Researcher: The target is a transcription regulator PadR N-terminal domain-containing protein from Actinomycetes, possibly just one domain: MGDEQDRILTNLRKGVLEFCVLSALTSGPGYGRNLAQVLGERGLLASEGTLYPLLSRLRDAGLVDTELTNPADGRQRRYYTLTSAGHTRLAAFRAAWAPFRNTVDDLLETP

The starting design is an 84-residue minibinder: GEEEEEEEEEEEALREYIREQLLEFLRAFKESGFNLKKDFEKIVDDLRDYVYDWSEDAGEEVDKIYDEVLDEVIEELRELVEEQ

Predicted complex (target, then binder):
């Protein structure tokens, strides 16, 4: 029971996590730990370290840019910001998500 | 004495915890389809970002332990991929 639910949630998260990351970045730049904490608090992330491969892919796809902080007294940190392409992709997801979600909900609740 | 023995046990426990976190990180990259050999430098950069993100505010002594374990894991990974 618990193992099956965890596997189902893992698969559901795979389909949406990219867009949750992009959405979190609309409020401003974020870094890996910050994003992992925000998503983890909402149950969208099972392990903090698994976010970093996704961030790497978003960077490769041009959906986010990065900037290393200028370490004066602290450790360097890579900040992610949403690109124009990232905003466009998030908007496309928002447009598709509501009707998709409604269709799935309708089928699951239909007697 | 006992105080030194307890500090050594606590430090060793921290090193093992950090190592387990870094190995889990590497496993996440493999499970996500990255190739540890082809993508070596990218993975090392991201591993360093991970360590730096998660060791912040820990203090100089703890930061040093994170750095030491990070360097050990990177070198082990380099040896593994170079042997292939």
């Amino acid at each position: 029971m618990g193992d099956e639910q965890d596997r189902i949630l893992t698969n559901l998260r795979k389909g949406v996590l990219e867009f949750c990351v992009l959405s979190a970045l609309t409020s401003g730049p974020g870094y890996g730990r910050n994003l992992a904490q925000v998503l983890g608090e909402r149950g969208l992330l099972a392990s903090e370290g698994t976010l970093y491969p996704l961030l790497s892919r978003l960077r490769d796809a041009g959906l986010v840019d990065t900037e290393l902080t200028n370490p004066a007294d602290g450790r360097q940190r890579r900040y992610y910001t949403l690109t124009s392409a990232g905003h466009t992709r998030l908007a496309a997801f928002r447009a598709a998500w509501a009707p998709f979600r409604n269709t799935v909900d309708d089928l699951l609740e239909t007697p | 004495g006992e105080e030194e023995e307890e500090e050594e046990e606590e430090e060793e426990a921290l090193r093992e915890y950090i190592r387990e976190q870094l190995l889990e990180f590497l496993r996440a990259f493999k499970e996500s389809g990255f190739n540890l050999k082809k993508d070596f430098e990218k993975i090392v950069d991201d591993l360093r970002d991970y360590v730096y993100d998660w060791s912040e505010d820990a203090g100089e002594e703890v930061d040093k332990i994170y750095d030491e374990v990070l360097d050990e894991v990177i070198e082990e990974l380099r040896e593994l991929v170079e042997e292939q």

Where do they meet?

Modeller: The binder's first helix lies against target Thr50, Tyr52 and Pro53. Its second helix reaches target Arg33, Tyr52, Asp60 and Arg78, while the following loop and third helix meet target Arg75 and its neighbours. All structures and outcomes here are computed, not measured. Each step edits the best binder so far, the parent.

Researcher: Is the Phe25Leu, Val51Glu, Tyr52Ser variant affinity-enhancing, affinity-reducing or neutral?

Modeller: Predicted to be sharply affinity-reducing. In the parent, Phe25 rests on target Tyr52, Val51 grazes target Arg75, and binder Tyr52 lies against target Arg75 and Gln76. The variant cannot be placed reliably, so lost aromatic packing is only a possible cause.

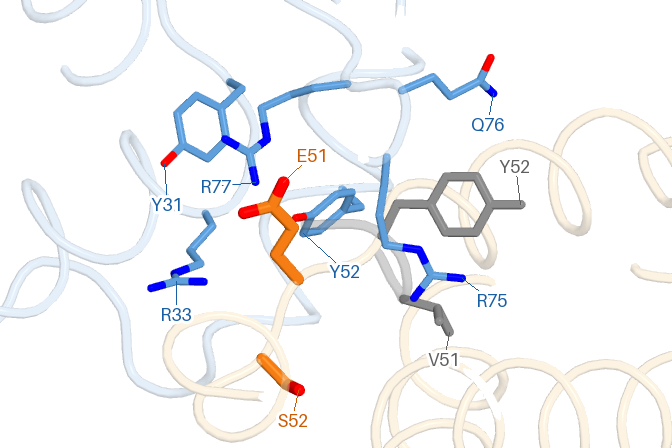
Tyr52Ser and Val51Glu are overlaid on the parent's pose near target Arg75 and Gln76, with old side chains gray, new ones orange and target residues blue. Here and below, any dashes link polar atoms that lie close in one sampled model; only those that persist from model to model count as bonds in the text.

Researcher: Do Phe29Gln, Asp49Gln and Tyr50Phe make a stronger binder than the parent?

Modeller: No, a much weaker one, as modelled. Binder Gln29 keeps target Pro53 but loses Tyr52. Gln49 trades a salt bridge with target Arg78 for a hydrogen bond to its backbone, and Phe50 adds contact with target Glu48. Binder Asp45 picks up the bridge, so reduced packing around the first helix may matter more.

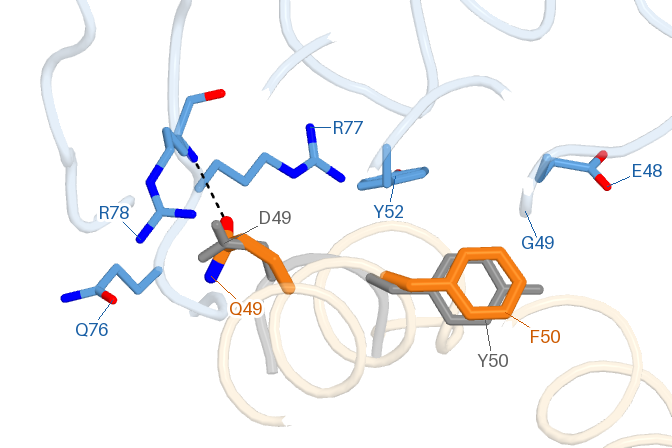
Asp49Gln and Tyr50Phe are shown with target Glu48, Tyr52 and Arg78.

Researcher: Do Asp46Gln, Asp53Met and Tyr66Leu strengthen or weaken the complex?

Modeller: They are predicted to weaken it greatly. Binder Asp53 hydrogen-bonds to target Tyr52 and the backbone of target Gly32 and Arg33. Methionine packs nearby but cannot replace the carboxylate's bonds, a plausible cost. Gln46 gains a hydrogen bond to target Tyr80, while Leu66 loses a faint contact with target Arg75.

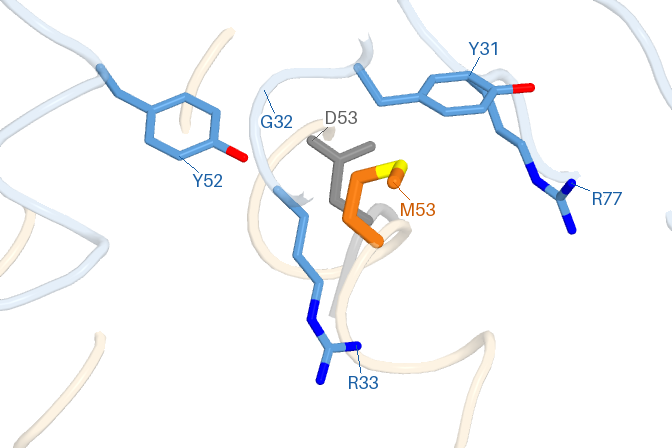
Asp53Met is shown with target Tyr31, Gly32, Arg33 and Arg77.

Researcher: Pick the word for binding with Lys42His, Tyr50Met and Asp53Tyr: stronger or weaker?

Modeller: Weaker, by a large predicted margin. The edits replace the lysine paired with target Asp60, a ring against target Tyr52, and the carboxylate holding the target backbone. No dependable pose emerges to show what the replacements do.

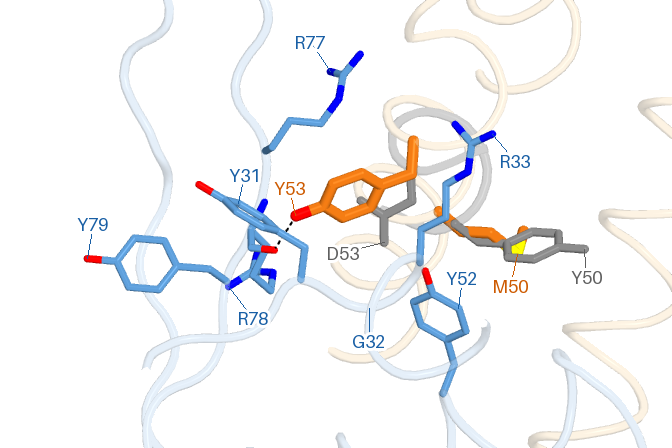
Asp53Tyr and Tyr50Met appear beside target Gly32, Arg33 and Tyr52.

Researcher: How would you classify the effect of Asp46His on affinity?

Modeller: Affinity-enhancing in the prediction, so this becomes the parent. Asp46, on the binder's second helix, only brushes target Tyr52 and Ser56. Histidine packs against that serine and hydrogen-bonds to it. This lone edit earns the credit, probably because its polar ring reaches a surface that aspartate leaves uncovered.

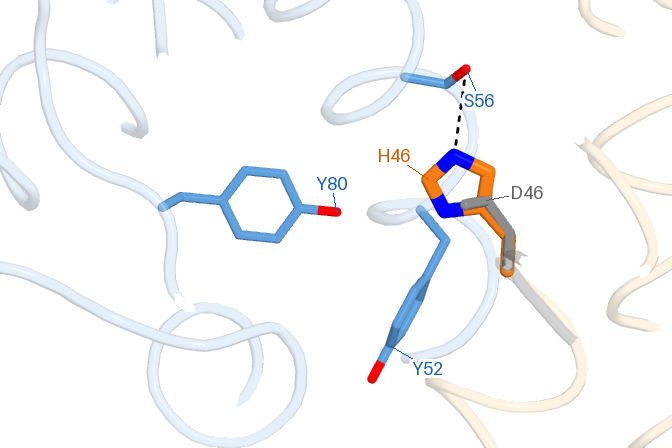
Asp46His is shown with target Tyr52, Ser56 and Tyr80.

Researcher: Is the Asp45Lys, Asp53Trp, Trp54Glu variant a stronger binder than this parent?

Modeller: No, it is predicted to be far weaker, and its placement is uncertain. It gives up the Asp53 carboxylate and the Trp54 ring, which lies against target Arg33 and Glu48 and hydrogen-bonds to target Tyr52. Binder Lys45 might also repel target Arg78, which the aspartate only skims.

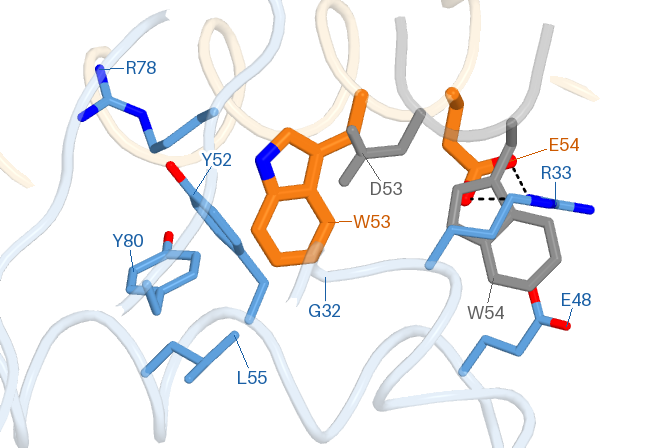
Asp53Trp and Trp54Glu appear with target Gly32, Arg33, Glu48 and Tyr52.

Researcher: Do Phe25Trp, Ala28Leu and Phe29Ala strengthen or weaken the complex?

Modeller: They weaken the modelled complex severely. In the parent, these first-helix positions cover target Gly49, Thr50, Tyr52 and Pro53. Enlarging two side chains while shrinking the third may spoil the fit, though there is no trustworthy pose to confirm it.

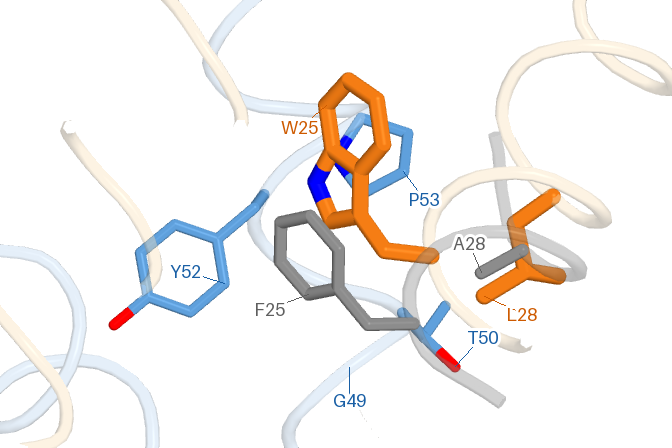
Phe25Trp and Ala28Leu are shown with target Gly49, Thr50, Tyr52 and Pro53.

Researcher: Stronger or weaker with Phe25Lys, Ala28Met and Asp45Phe?

Modeller: Much weaker, by prediction, with no settled arrangement. Binder Lys25 puts a charge where a ring meets target Gly49 and Tyr52, and Met28 adds bulk beside target Thr50. Phe45 removes an acid near target Arg78. Any of these could contribute.

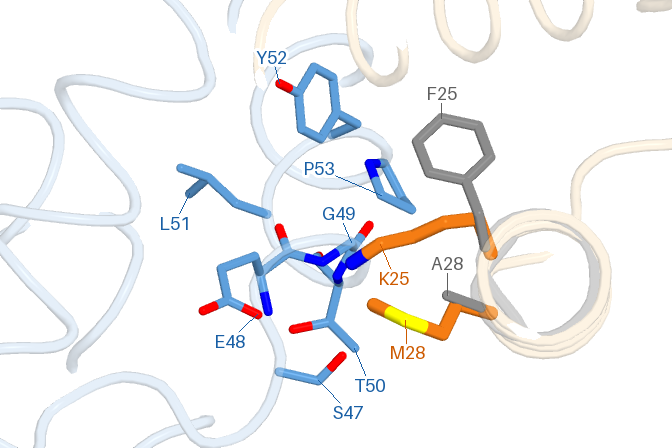
Phe25Lys and Ala28Met are overlaid on the parent's pose near target Gly49, Thr50 and Tyr52.

Researcher: Are Phe25Ile, Ala28Ser and Tyr52Asn together affinity-enhancing, affinity-reducing or neutral?

Modeller: Computed to be affinity-enhancing, and all three carry forward. Ile25 preserves hydrophobic contact with target Tyr52. Where alanine meets target Thr50, Ser28 instead touches target Pro53 and hydrogen-bonds to the backbone of target Gly49. Binder Asn52 adds hydrogen bonds to target Arg75 and the Gln76 backbone, where tyrosine only packs. These gains may outweigh the hydrogen bonds lost elsewhere to target Ser56 and Tyr52.

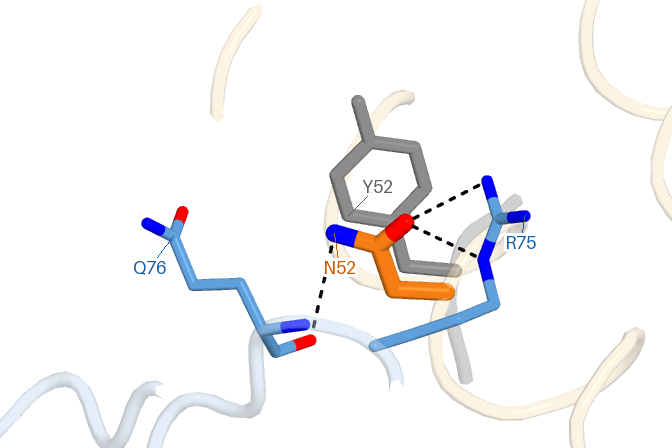
Tyr52Asn is shown with target Arg75 and Gln76.

Researcher: Do Ile18Val, Trp54Tyr and Glu56Gly give a stronger binder than that?

Modeller: Yes, stronger as predicted, making this the parent. Tyr54 keeps tryptophan's packing against target Arg33 and Glu48 and adds a hydrogen bond to the latter. Gly56 surrenders a salt bridge to target Arg77, but binder Asp57 now pairs with target Arg33 and Arg77, perhaps because glycine frees the loop. Binder position 18 makes no lasting contact either way. The edits' separate contributions are unknown.

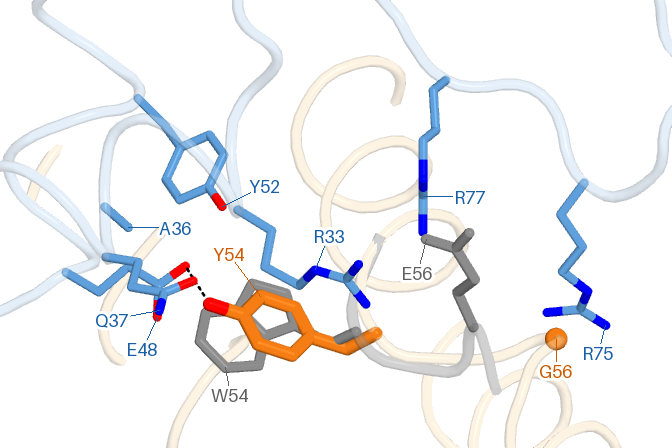
Trp54Tyr and Glu56Gly appear with target Arg33, Glu48, Arg75 and Arg77.

Researcher: Do Asp45Pro, Tyr54Leu and Asp67Ser strengthen or weaken the complex?

Modeller: They are expected to weaken it. Leu54 still touches target Arg33 but loses Glu48, and Ser67 drops the third helix's salt bridge to target Arg75. Pro45, like aspartate, hardly reaches target Arg78, but may strain the binder's second helix.

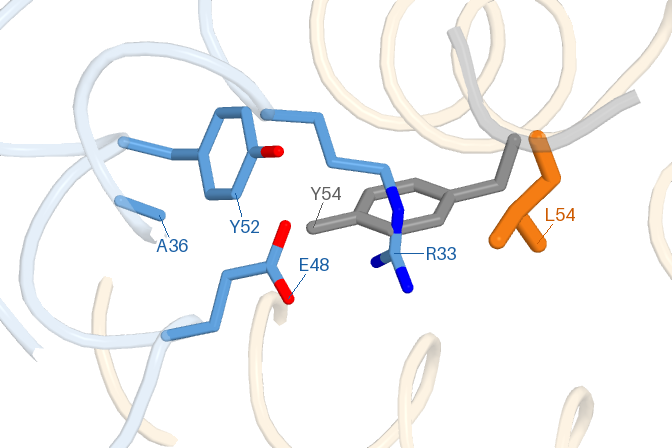
Tyr54Leu is shown with target Arg33 and Glu48.

Researcher: Which word fits binding with Glu24Lys, Phe29Ile and Asp57Asn: stronger or weaker?

Modeller: Far weaker in the prediction. Lys24 loses the hydrogen bond to target Ser47. Ile29 retains target Pro53 but not Tyr52 or Ser56, and neutral Asn57 forfeits the bridges to target Arg33 and Arg77. Both shorter reach and lost charge pairing probably count.

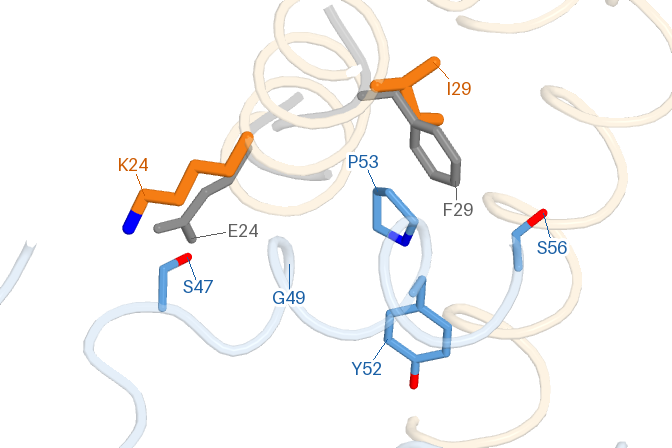
Phe29Ile and Glu24Lys appear with target Ser47, Tyr52, Pro53 and Ser56.

Researcher: How do you classify the Phe34Glu, Asp53Tyr, Tyr54Met variant?

Modeller: Strongly affinity-reducing, as computed. In the binder's first loop, Glu34 loses the ring's packing against target Pro53, Ser56 and Arg57. Tyr53 finds a hydrogen bond to target Asn34 but abandons those to the Gly32 and Arg33 backbone. Met54 loses target Glu48. The new contacts apparently cannot compensate.

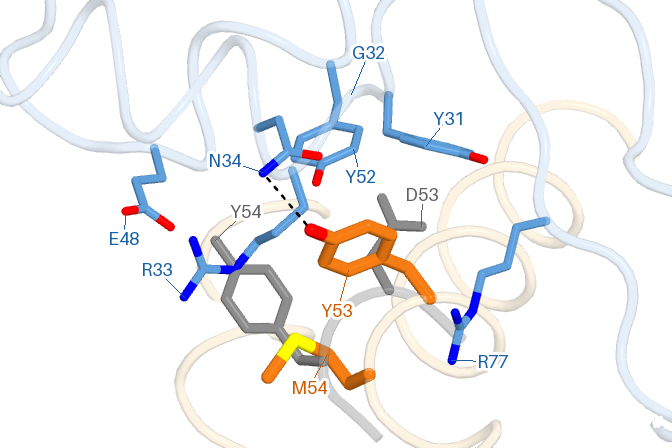
Asp53Tyr and Tyr54Met are shown with target Gly32, Arg33, Asn34 and Glu48.

Researcher: Is the Ile25Leu, Asp57Glu, Asp63Leu variant a stronger binder than the parent?

Modeller: No, its predicted binding is much weaker. Leu25 keeps target Tyr52 and adds Gly49, while Leu63 still lies against target Arg75. Glu57, despite keeping the charge, loses the salt bridges to target Arg33 and Arg77. Side-chain length may matter there, although this step does not isolate it.

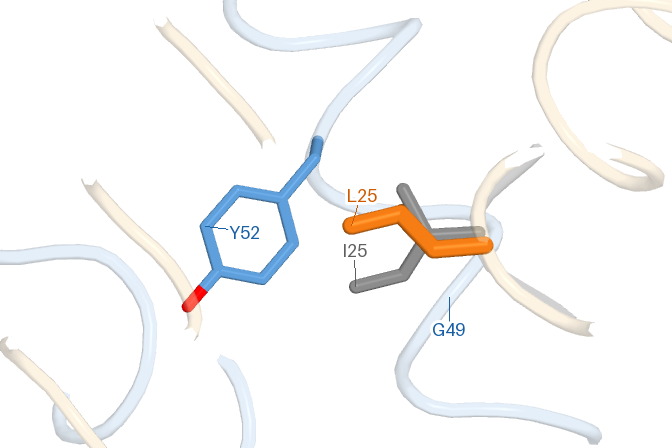
Ile25Leu is shown with target Gly49 and Tyr52.

Researcher: Do Glu8Pro, Ser28Gly and Lys42Arg strengthen or weaken the complex?

Modeller: Neither; predicted binding is about equal, and the parent stays. Gly28 loses the hydrogen bond to target Gly49 and most of serine's packing. Arg42 keeps the bridge to target Asp60 and adds a hydrogen bond to target Ser56, possibly offsetting that. Binder position 8 has no steady contact before or after.

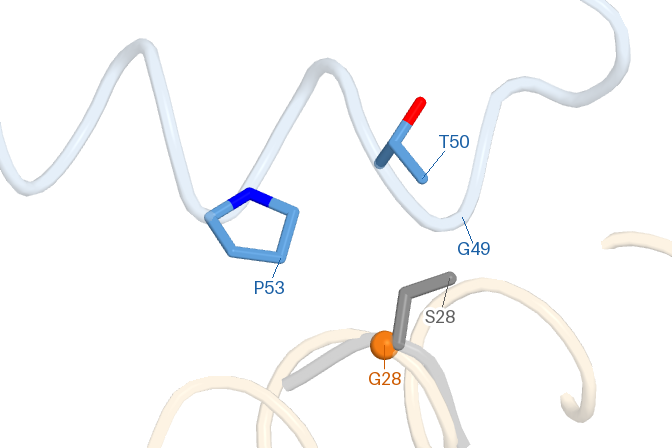
Ser28Gly appears with target Gly49, Thr50 and Pro53.

Researcher: Stronger or weaker with Ile25Arg, Phe29Glu and Ser55Asp?

Modeller: Far weaker, as modelled, with no reliable pose. Charges replace the hydrophobic side chains covering target Tyr52 and Pro53, and burying them would probably be costly. Asp55 also replaces the serine that hydrogen-bonds to target Arg75.

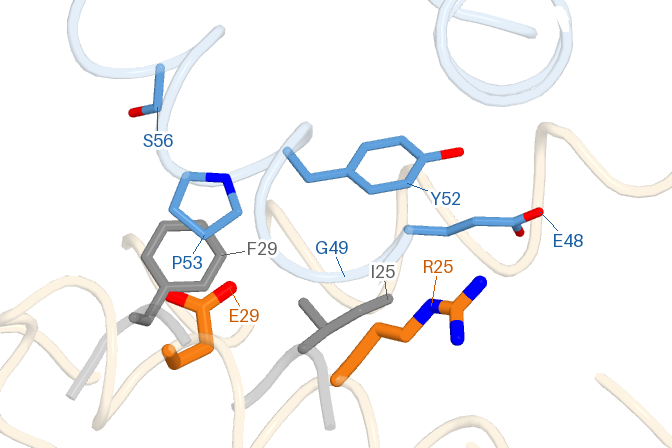
Ile25Arg and Phe29Glu are shown with target Tyr52, Pro53 and Ser56.

Researcher: Which design is best overall?

Modeller: The one carrying Ile18Val, Phe25Ile, Ala28Ser, Asp46His, Tyr52Asn, Trp54Tyr and Glu56Gly. It is predicted to bind far better than the start, with a confidently modelled interface: GEEEEEEEEEEEALREYVREQLLEILRSFKESGFNLKKDFEKIVDHLRDYVNDYSGDAGEEVDKIYDEVLDEVIEELRELVEEQ

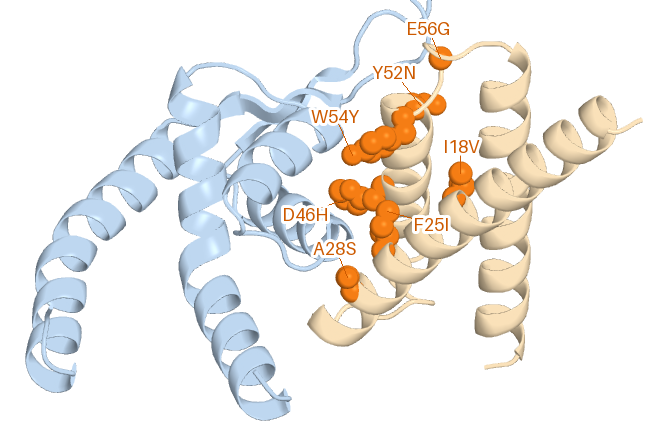
The final complex shows the target in pale blue and the binder in pale orange, with side chains that differ from the start as orange spheres.

Researcher: What does this target want from a binder?

Modeller: The predictions favor hydrophobic cover over target Tyr52 and Pro53, supplied by binder Ile25, Phe29, Phe34 and Tyr50. Alongside, they favor a small residue at binder position 28, histidine at 46 against target Ser56, and a positive side chain at 42 facing target Asp60.

Elsewhere they favor well-placed polar groups: binder Asp53 against the backbone of target Gly32 and Arg33, Asn52 at the backbone of target Gln76, and Tyr54 reaching target Glu48. Binder aspartates 49, 57 and 67 pair with the target's arginines.

They argue against charges at binder positions 25 and 29, bulk at 28, losing the rings at 29, 34 or 54, and replacing Asp53 or Asp57. Only His46 is supported by an isolated edit; the other preferences are inferred from contacts and grouped edits.